# Substitutions in a minibinder against a DjlA domain protein

The target is the co-chaperone DjlA N-terminal domain-containing protein from Paraglaciecola.

Target sequence: MINSIQEWFKDQLETDNNDTQHTIELATAVLLYEVMRADHKFEQLEQNSYRNQLKNHFSLSGTELEILCKLSQSKADDAADYQQFTRVINDIYGADEKRAVLDSLWSVAYADHELSPDEDYTIRKIADLLYIPHSQFIQSKLSIKPD

Starting binder: SEDEELSEEERKRQRILIKHLIAILKTLIKLAKANGEDEIAENLEKLLAKVIELAGDTTKAASKKVNKIKRKVSLYFYYYKLFYDDEFDKLLSQ

Here is the predicted structure of the unmutated complex.
């Protein structure tokens, strides 16, 4: 009875197949967090950009944003690879939404006006797993890069 | 228009969704209070009150609001499932 409610609720989530353990919000948040932590600096500007990108993507309250950040950090710490999160995005998002995710990844990476090789590599791996064409990868980078 | 009525099949699905949202919200409120997360409990109580208010409203506008609440509830659901798994499972079994 209570288990059937939990199972029903799981089925009503946007990502309700057996390969999907995460909501679109959590999957996106983990990927942004991975870029933020790629150079191990954890600078305030990157943390601010990470939070702003999530708030803008999902119209989150302050409490919801804090919860999502905690979930993303915990899942990123436990995860061995990105595929469980990029699969969720691939299942739900089309090209325009994937471009918005990619733009957000670059926004976090360029938050301090510098791009580390680790951030660049991390974003490239994520874009490849999202099946984003190389031309779109470059266009997004150039559109976000500060001049 | 957003004032348009849901179809009969859509209304049936919405009633089931609202029933389950109310049940889940009550459990999450208990978890939030039991763990001293008063701001979360307050937010969940507001969501519960809104779902109850929307329960009799068969318009498409209400359906959109209910689905928005569903997405917020899923965030809290996974938070408690992840960080409070044993207590969460115990309350769901009651």
């Amino acid at each position: 009875m209570i288990n059937s409610i939990q199972e029903w609720f799981k089925d009503q989530l946007e990502t309700d197949n057996n390969d999907t353990q995460h909501t679109i919000e959590l999957a996106t948040a983990v990927l942004l967090y991975e870029v933020m932590r790629a150079d191990h600096k954890f600078e305030q500007l990157e943390q601010n950009s990470y939070r702003n990108q999530l708030k803008n993507h999902f119209s989150l309250s302050g409490t919801e944003l804090e919860i999502l950040c905690k979930l993303s950090q915990s899942k990123a710490d436990d995860a061995a690879d990105y595929q469980q999160f990029t699969r969720v995005i691939n299942d739900i998002y089309g090209a325009d939404e994937k471009r918005a995710v990619l733009d957000s990844l670059w926004s976090v990476a360029y938050a301090d006006h510098e791009l580390s090789p680790d951030e660049d590599y991390t974003i490239r791996k994520i874009a490849d797993l999202l099946y984003i064409p190389h031309s779109q990868f470059i266009q997004s980078k150039l559109s976000i890069k500060p001049d | 228009s957003e004032d348009e009525e849901l179809s009969e099949e859509e209304r049936k699905r919405q009633r089931i969704l609202i029933k389950h949202l109310i049940a889940i919200l009550k459990t999450l409120i208990k978890l939030a209070k039991a763990n001293g997360e008063d701001e979360i409990a307050e937010n969940l109580e507001k969501l519960l009150a809104k779902v109850i208010e929307l329960a009799g409203d068969t318009t498409k506008a209400a359906s959109k609001k209910v689905n928005k609440i569903k997405r917020k509830v899923s965030l809290y659901f996974y938070y408690y499932k992840l960080f409070y798994d044993d207590e969460f499972d115990k309350l769901l079994s009651q």

Every structure and binding outcome described here is a computational prediction, not a measurement.

## Helix 3 opposite the target's Glu64

Would you expect Y76I to help the starting binder engage the target?

Prediction: No, it should hinder engagement severely. Tyr76, on binder helix 3, lies against the target's Glu64 and Ile67, and with isoleucine there the binder cannot be placed reliably. A short, branched side chain may be unable to cover the surface that the ring reaches.

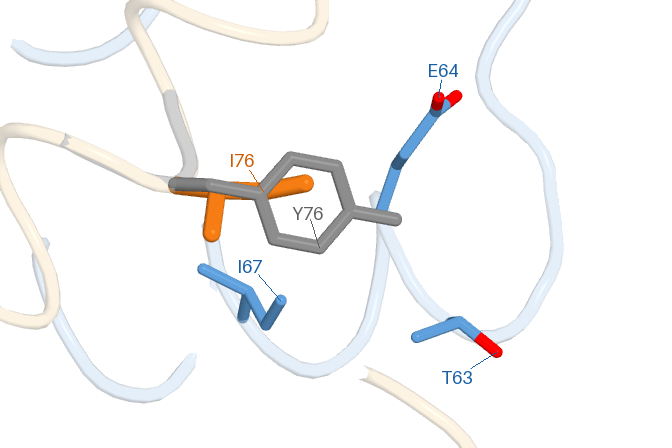
Y76I laid onto the earlier design's pose, with the old side chain gray, the new one orange, and target residues Thr63, Glu64 and Ile67 blue. These views use one predicted model apiece and draw its polar contacts as dashes; the text counts only contacts that most of the models share.

Suppose L75F is introduced instead. What happens to binding?

Prediction: It probably weakens greatly. The binder's Leu75 rests on the target's Glu64 and Leu68, whereas the mutant has no dependable bound arrangement. Phenylalanine is also hydrophobic, so its larger, flatter shape is the likely difficulty.

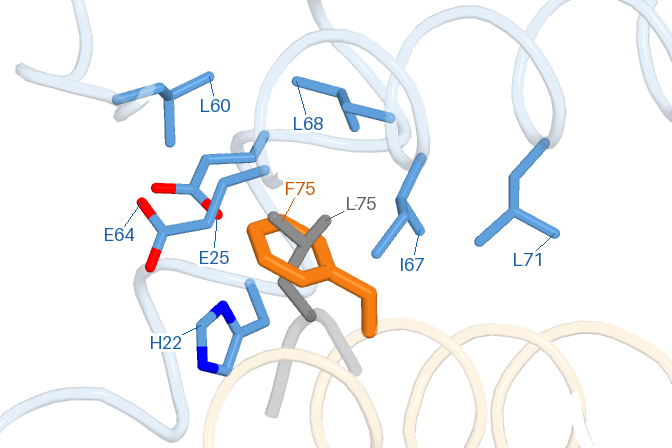
L75F with target residues His22, Glu25, Leu60, Glu64, Ile67, Leu68 and Leu71.

Would L75M together with Q94N disrupt binding?

Prediction: Yes, binding is expected to weaken. Met75 keeps the contact with the target's Glu64 but trades Leu68 for Ile67. Asn94, at the binder's tail, only grazes target Ile2, and binder Ile40 picks up target Thr63. Losing Leu68 may matter, but the effects of the two substitutions cannot be separated.

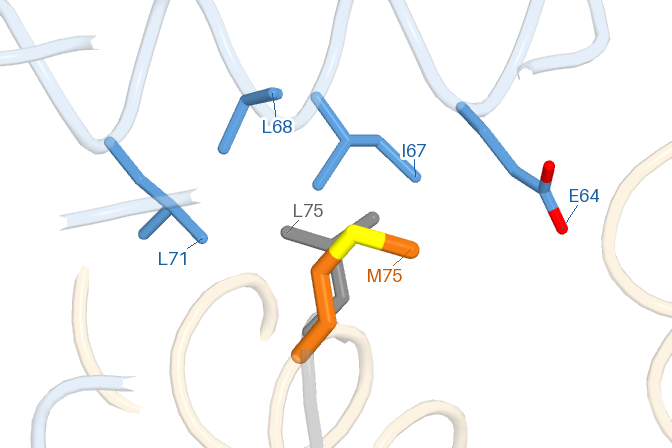
L75M with target residues Glu64, Ile67, Leu68 and Leu71.

Does L75N give the target a stronger partner than the best design so far?

Prediction: No, it is modelled as a much weaker one, with no convincing placement on the target. Asparagine is close to leucine in size, but its amide prefers water or hydrogen-bond partners to a neighbour like target Leu68. Taken with the phenylalanine mutant, this suggests that both shape and nonpolar character matter here.

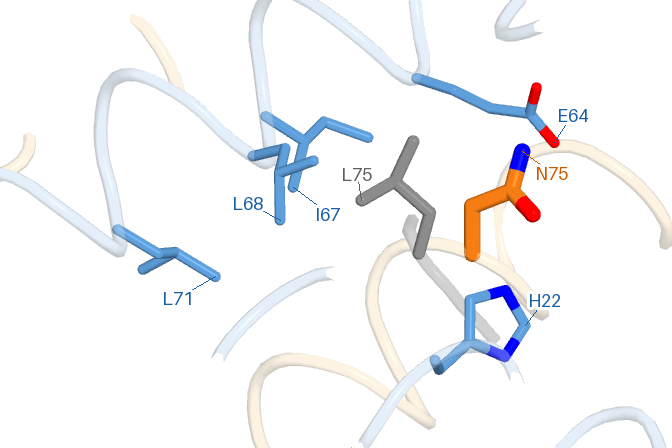
L75N with target residues His22, Glu64, Ile67, Leu68 and Leu71.

## The contact faces of helices 1, 2 and 3

Would you expect L21W to help the binder engage the target?

Prediction: No, modelled engagement seems unaffected. On binder helix 1, tryptophan sits against the target's Phe9, as leucine does. Elsewhere, binder Lys70 gains a salt bridge to target Asp16, while binder Ile16 loses target Trp8. The site appears to accept a bigger hydrophobic group without rewarding it, and Leu21 stays.

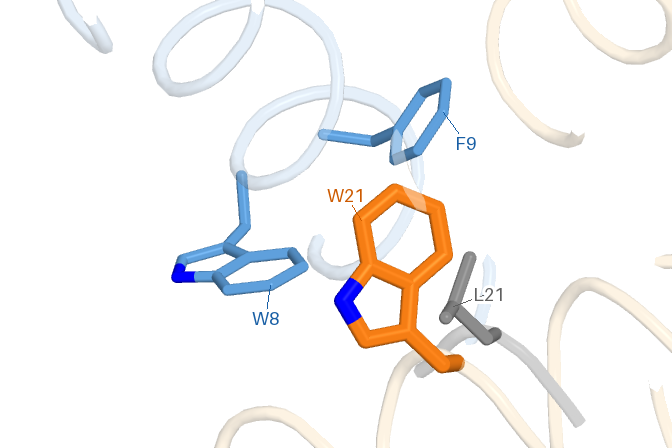
L21W with target residues Trp8 and Phe9.

Suppose K70E and Y79F are introduced together. What happens to binding?

Prediction: It probably weakens sharply, and no trustworthy complex emerges. In the starting binder, Lys70 lies along the target's Gln12 and hydrogen-bonds to its backbone, while Tyr79 covers target Ile67. Reversing a charge against an acidic target could be costly, and so could removing the tyrosine hydroxyl. This mutant does not distinguish the two.

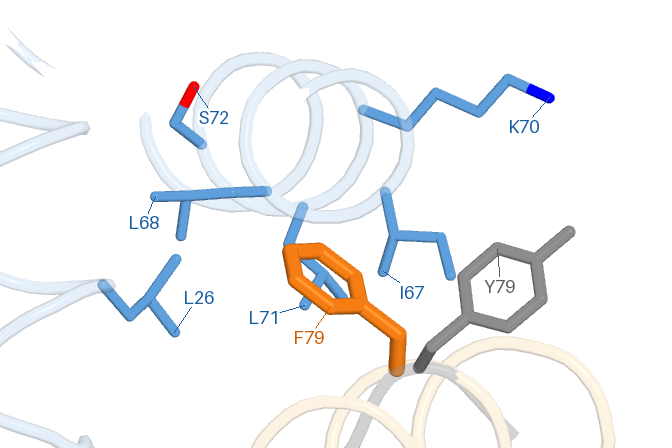
Y79F laid onto the earlier design's pose, with target residues Leu26, Ile67, Leu68, Lys70, Leu71 and Ser72.

Would Y79F paired with F83W disrupt binding?

Prediction: Yes, severe disruption is expected. Phe83, at the end of binder helix 3, normally meets the target's Lys70, Leu71 and Ser74, but the mutant's position on the target is uncertain. Tryptophan may be too bulky there. However, Y79F is shared with the previous mutant and could account for both losses.

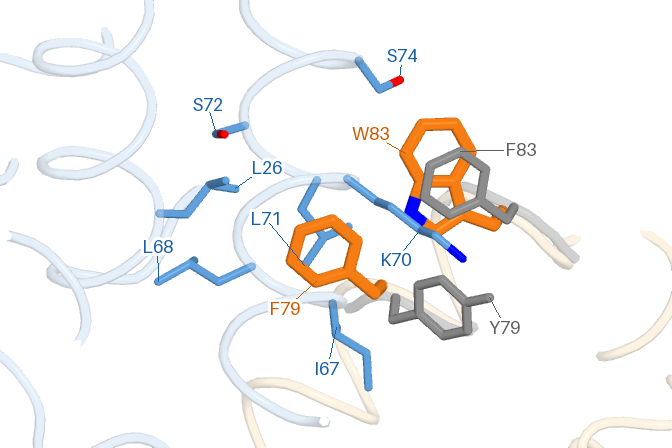
F83W and Y79F laid onto the earlier design's pose, with target residues Leu26, Ile67, Leu68, Lys70, Leu71, Ser72 and Ser74.

Do L17A and L75M make a stronger partner than the best design so far?

Prediction: No, the computed result is an equivalent one. Binder Ala17 still reaches target Trp8, which gains binder Leu21 as a neighbour and loses Ile16. Binder Leu82 parts from target Leu71. Met75 touches the target's Glu64, Ile67 and, this time, Leu68, which fits the idea that reaching Leu68 is useful. Neither substitution is kept.

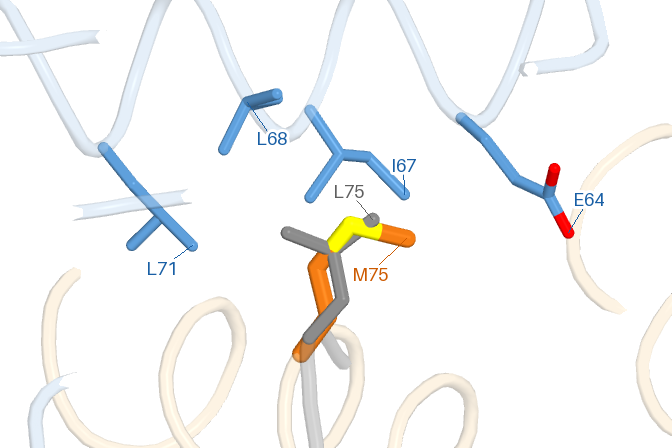
L75M with target residues Glu64, Ile67, Leu68 and Leu71.

Would you expect I40Q with F83Y to help engagement?

Prediction: No, it should stay about the same. On binder helix 2, Gln40 settles against the target's Thr63 and Ile67, which isoleucine only brushes. Tyr83 gives up target Leu71 and Ser74 and scarcely reaches target Lys70. A gain may be cancelling a loss. The starting binder remains the best design so far.

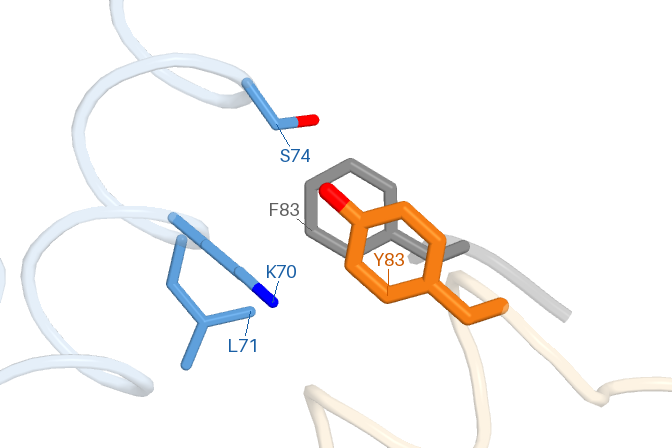
F83Y with target residues Lys70, Leu71 and Ser74.

## Helix 4 and the target loop at Ser59

Suppose D85P is introduced into the binder. What happens to binding?

Prediction: It likely improves greatly, and this mutant becomes the best design so far. Neither aspartate nor proline at this position makes lasting contact with the target, but binder Lys72 gains a hydrogen bond to the backbone of target Ser59. Proline restricts the backbone and often suits the beginning of a helix, so it may steady the junction of helices 3 and 4. The contacts alone do not explain so large a gain.

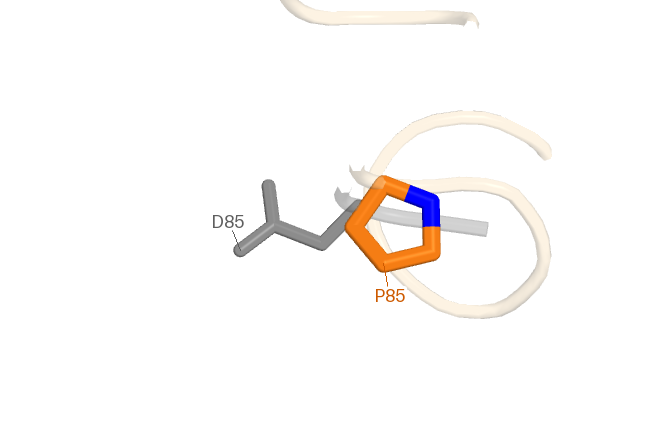
D85P, with no target residue close enough to be drawn.

With Pro85 carried forward, would K72R plus F88L disrupt binding?

Prediction: Yes, modelled binding weakens. Arg72 keeps the salt bridge to the target's Glu64 but loses lysine's packing there and its bond to target Ser59. On helix 4, Leu88 loses the contact that phenylalanine makes with target Gln6, although binder Leu92 now meets that residue. Either substitution could be responsible.

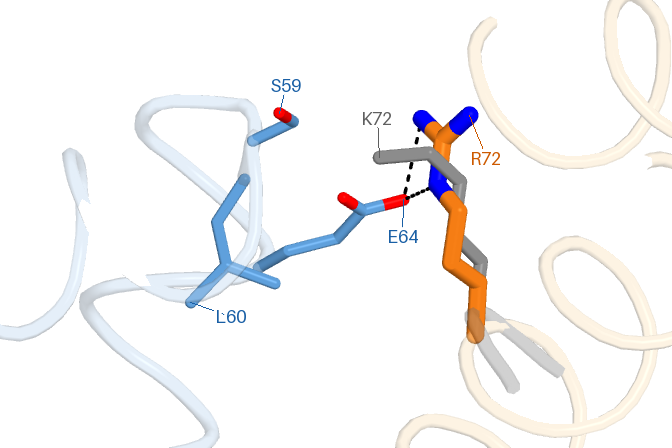
K72R with target residues Ser59, Leu60 and Glu64.

Does K72R combined with E42A give the target a stronger partner?

Prediction: No, an equivalent one is expected, and neither substitution is kept. Binder position 42 stays clear of the target. Arg72 lacks the bond to target Ser59 but retains both packing and charge pairing with Glu64. The binder also gains contacts from Ile40 to target Thr63 and Ser74 to target Phe9, and a hydrogen bond from Lys81 to target Gln6. These may offset the missing bond.

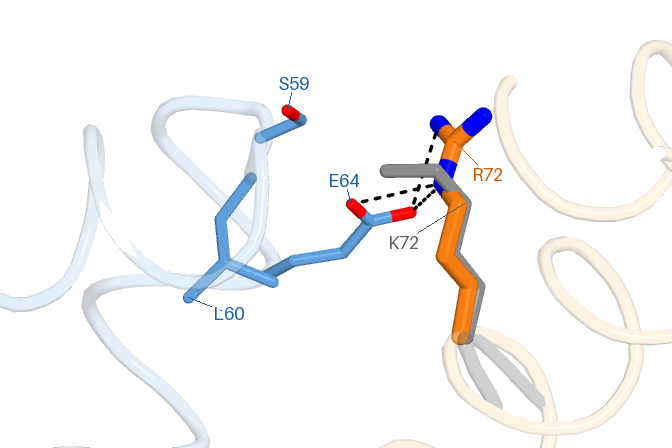
K72R beside the target's Ser59, Leu60 and Glu64.

## Around the target helix from Thr63 to Leu71

Would you expect L47H with D89G to help the binder engage the target?

Prediction: Yes, it should help, and both substitutions join Pro85 in the best design so far. Leu47 on binder helix 2 has no regular target partner, whereas histidine hydrogen-bonds to target Glu64. On helix 4, Gly89 drops aspartate's faint contact with target Gln6, and binder Leu92 comes to rest on that glutamine. The new bond is a plausible cause, but removing a negative charge near an acidic target could also contribute.

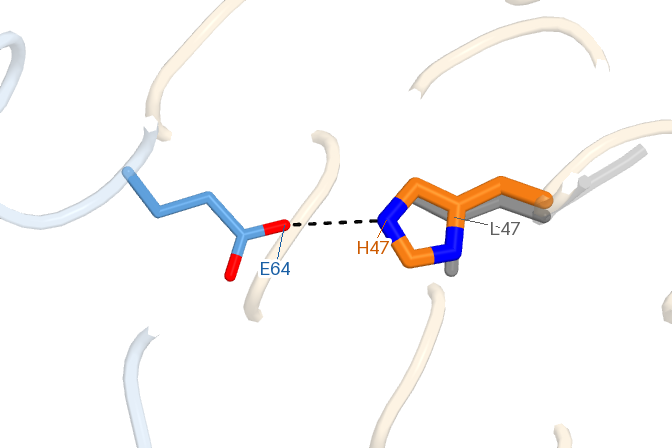
L47H with target residue Glu64.

Suppose F83L is added to this design. What happens to binding?

Prediction: It probably weakens. Here binder Phe83 leans on the target's Lys70, which leucine hardly reaches. A broad ring may cover the hydrocarbon part of lysine better. Tyr83 also loses this packing without an overall penalty, but in that mutant I40Q may compensate.

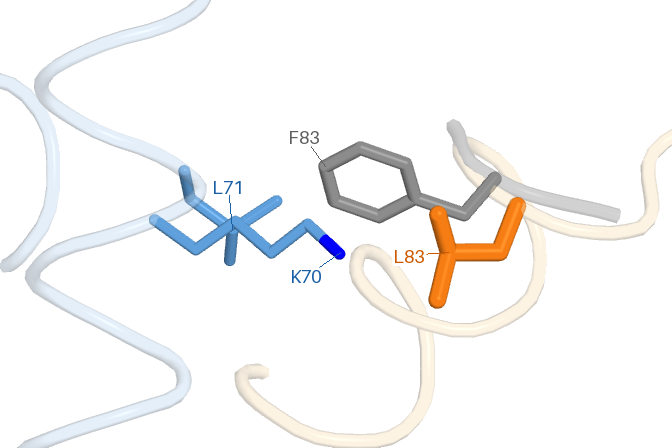
F83L with target residues Lys70 and Leu71.

## Positions on helices 1 and 3

Would T27I disrupt binding to the target?

Prediction: No, computed binding looks undisturbed. Neither side chain at this helix 1 position consistently touches the target, so the added hydrophobic surface presumably has nothing to bind. Binder Lys70 shifts from the target's Phe9 to Leu13. Thr27 stays.

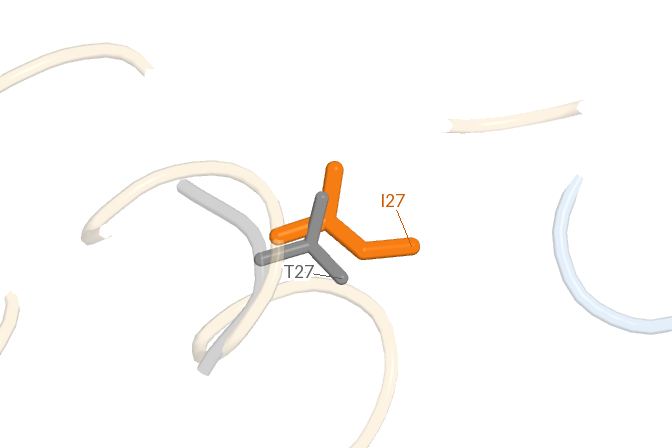
T27I, with no target residue near enough to be drawn.

Does K72R on its own make a stronger partner than the best design so far?

Prediction: No, it is modelled as a weaker one. Arg72 forms salt bridges with the target's Glu25 and Glu64, lies against Leu60 and Glu64, and bonds to the backbone of Phe58 in place of Ser59. Further along helix 3, however, binder Leu75 loses target Leu68, Phe77 loses target Lys10, and Tyr78 loses its hydrogen bond to target Glu14. The longer side chain may gain its local contacts at the expense of the whole helix's fit.

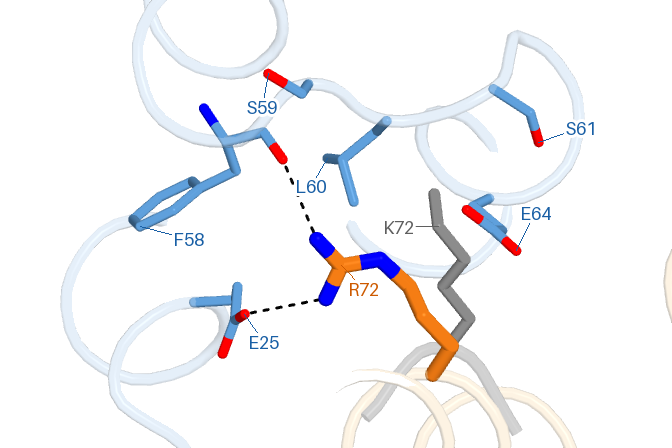
K72R with target residues Glu25, Phe58, Ser59, Leu60, Ser61 and Glu64.

## The whole interface

The best design overall carries L47H, D85P and D89G, and is predicted to bind far better than the starting binder.

Final binder: SEDEELSEEERKRQRILIKHLIAILKTLIKLAKANGEDEIAENLEKHLAKVIELAGDTTKAASKKVNKIKRKVSLYFYYYKLFYPDEFGKLLSQ

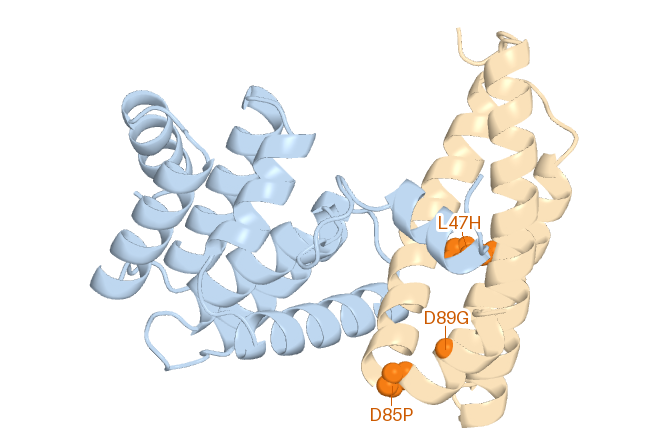
The final complex, with the target pale blue, the binder pale orange, and side chains that differ from the start as orange spheres.

The predictions favor a binder whose helix 3 spans two hydrophobic patches. The target's Ile5, Trp8, Phe9 and Leu13 are covered by binder helix 1 together with Val73, Ser74, Phe77 and Tyr78, and binder positions 17 and 21 appear tolerant of size changes. The patch around target Ile67, Leu68 and Leu71 looks more selective, favoring leucine at binder position 75, tyrosine at 76 and phenylalanine at 83. Keeping binder Tyr79 is prudent, although it is never changed alone.

Beside this patch, the target's Glu64 takes a salt bridge from binder Lys72 and hydrogen bonds from His47 and Tyr76. Away from the target, proline at binder position 85 is strongly favored.

In the binder, the predictions argue against phenylalanine or asparagine at 75, isoleucine at 76, leucine at 83 and arginine at 72. Glutamate at 70 and tryptophan at 83 are also suspect, though each appears only alongside Y79F.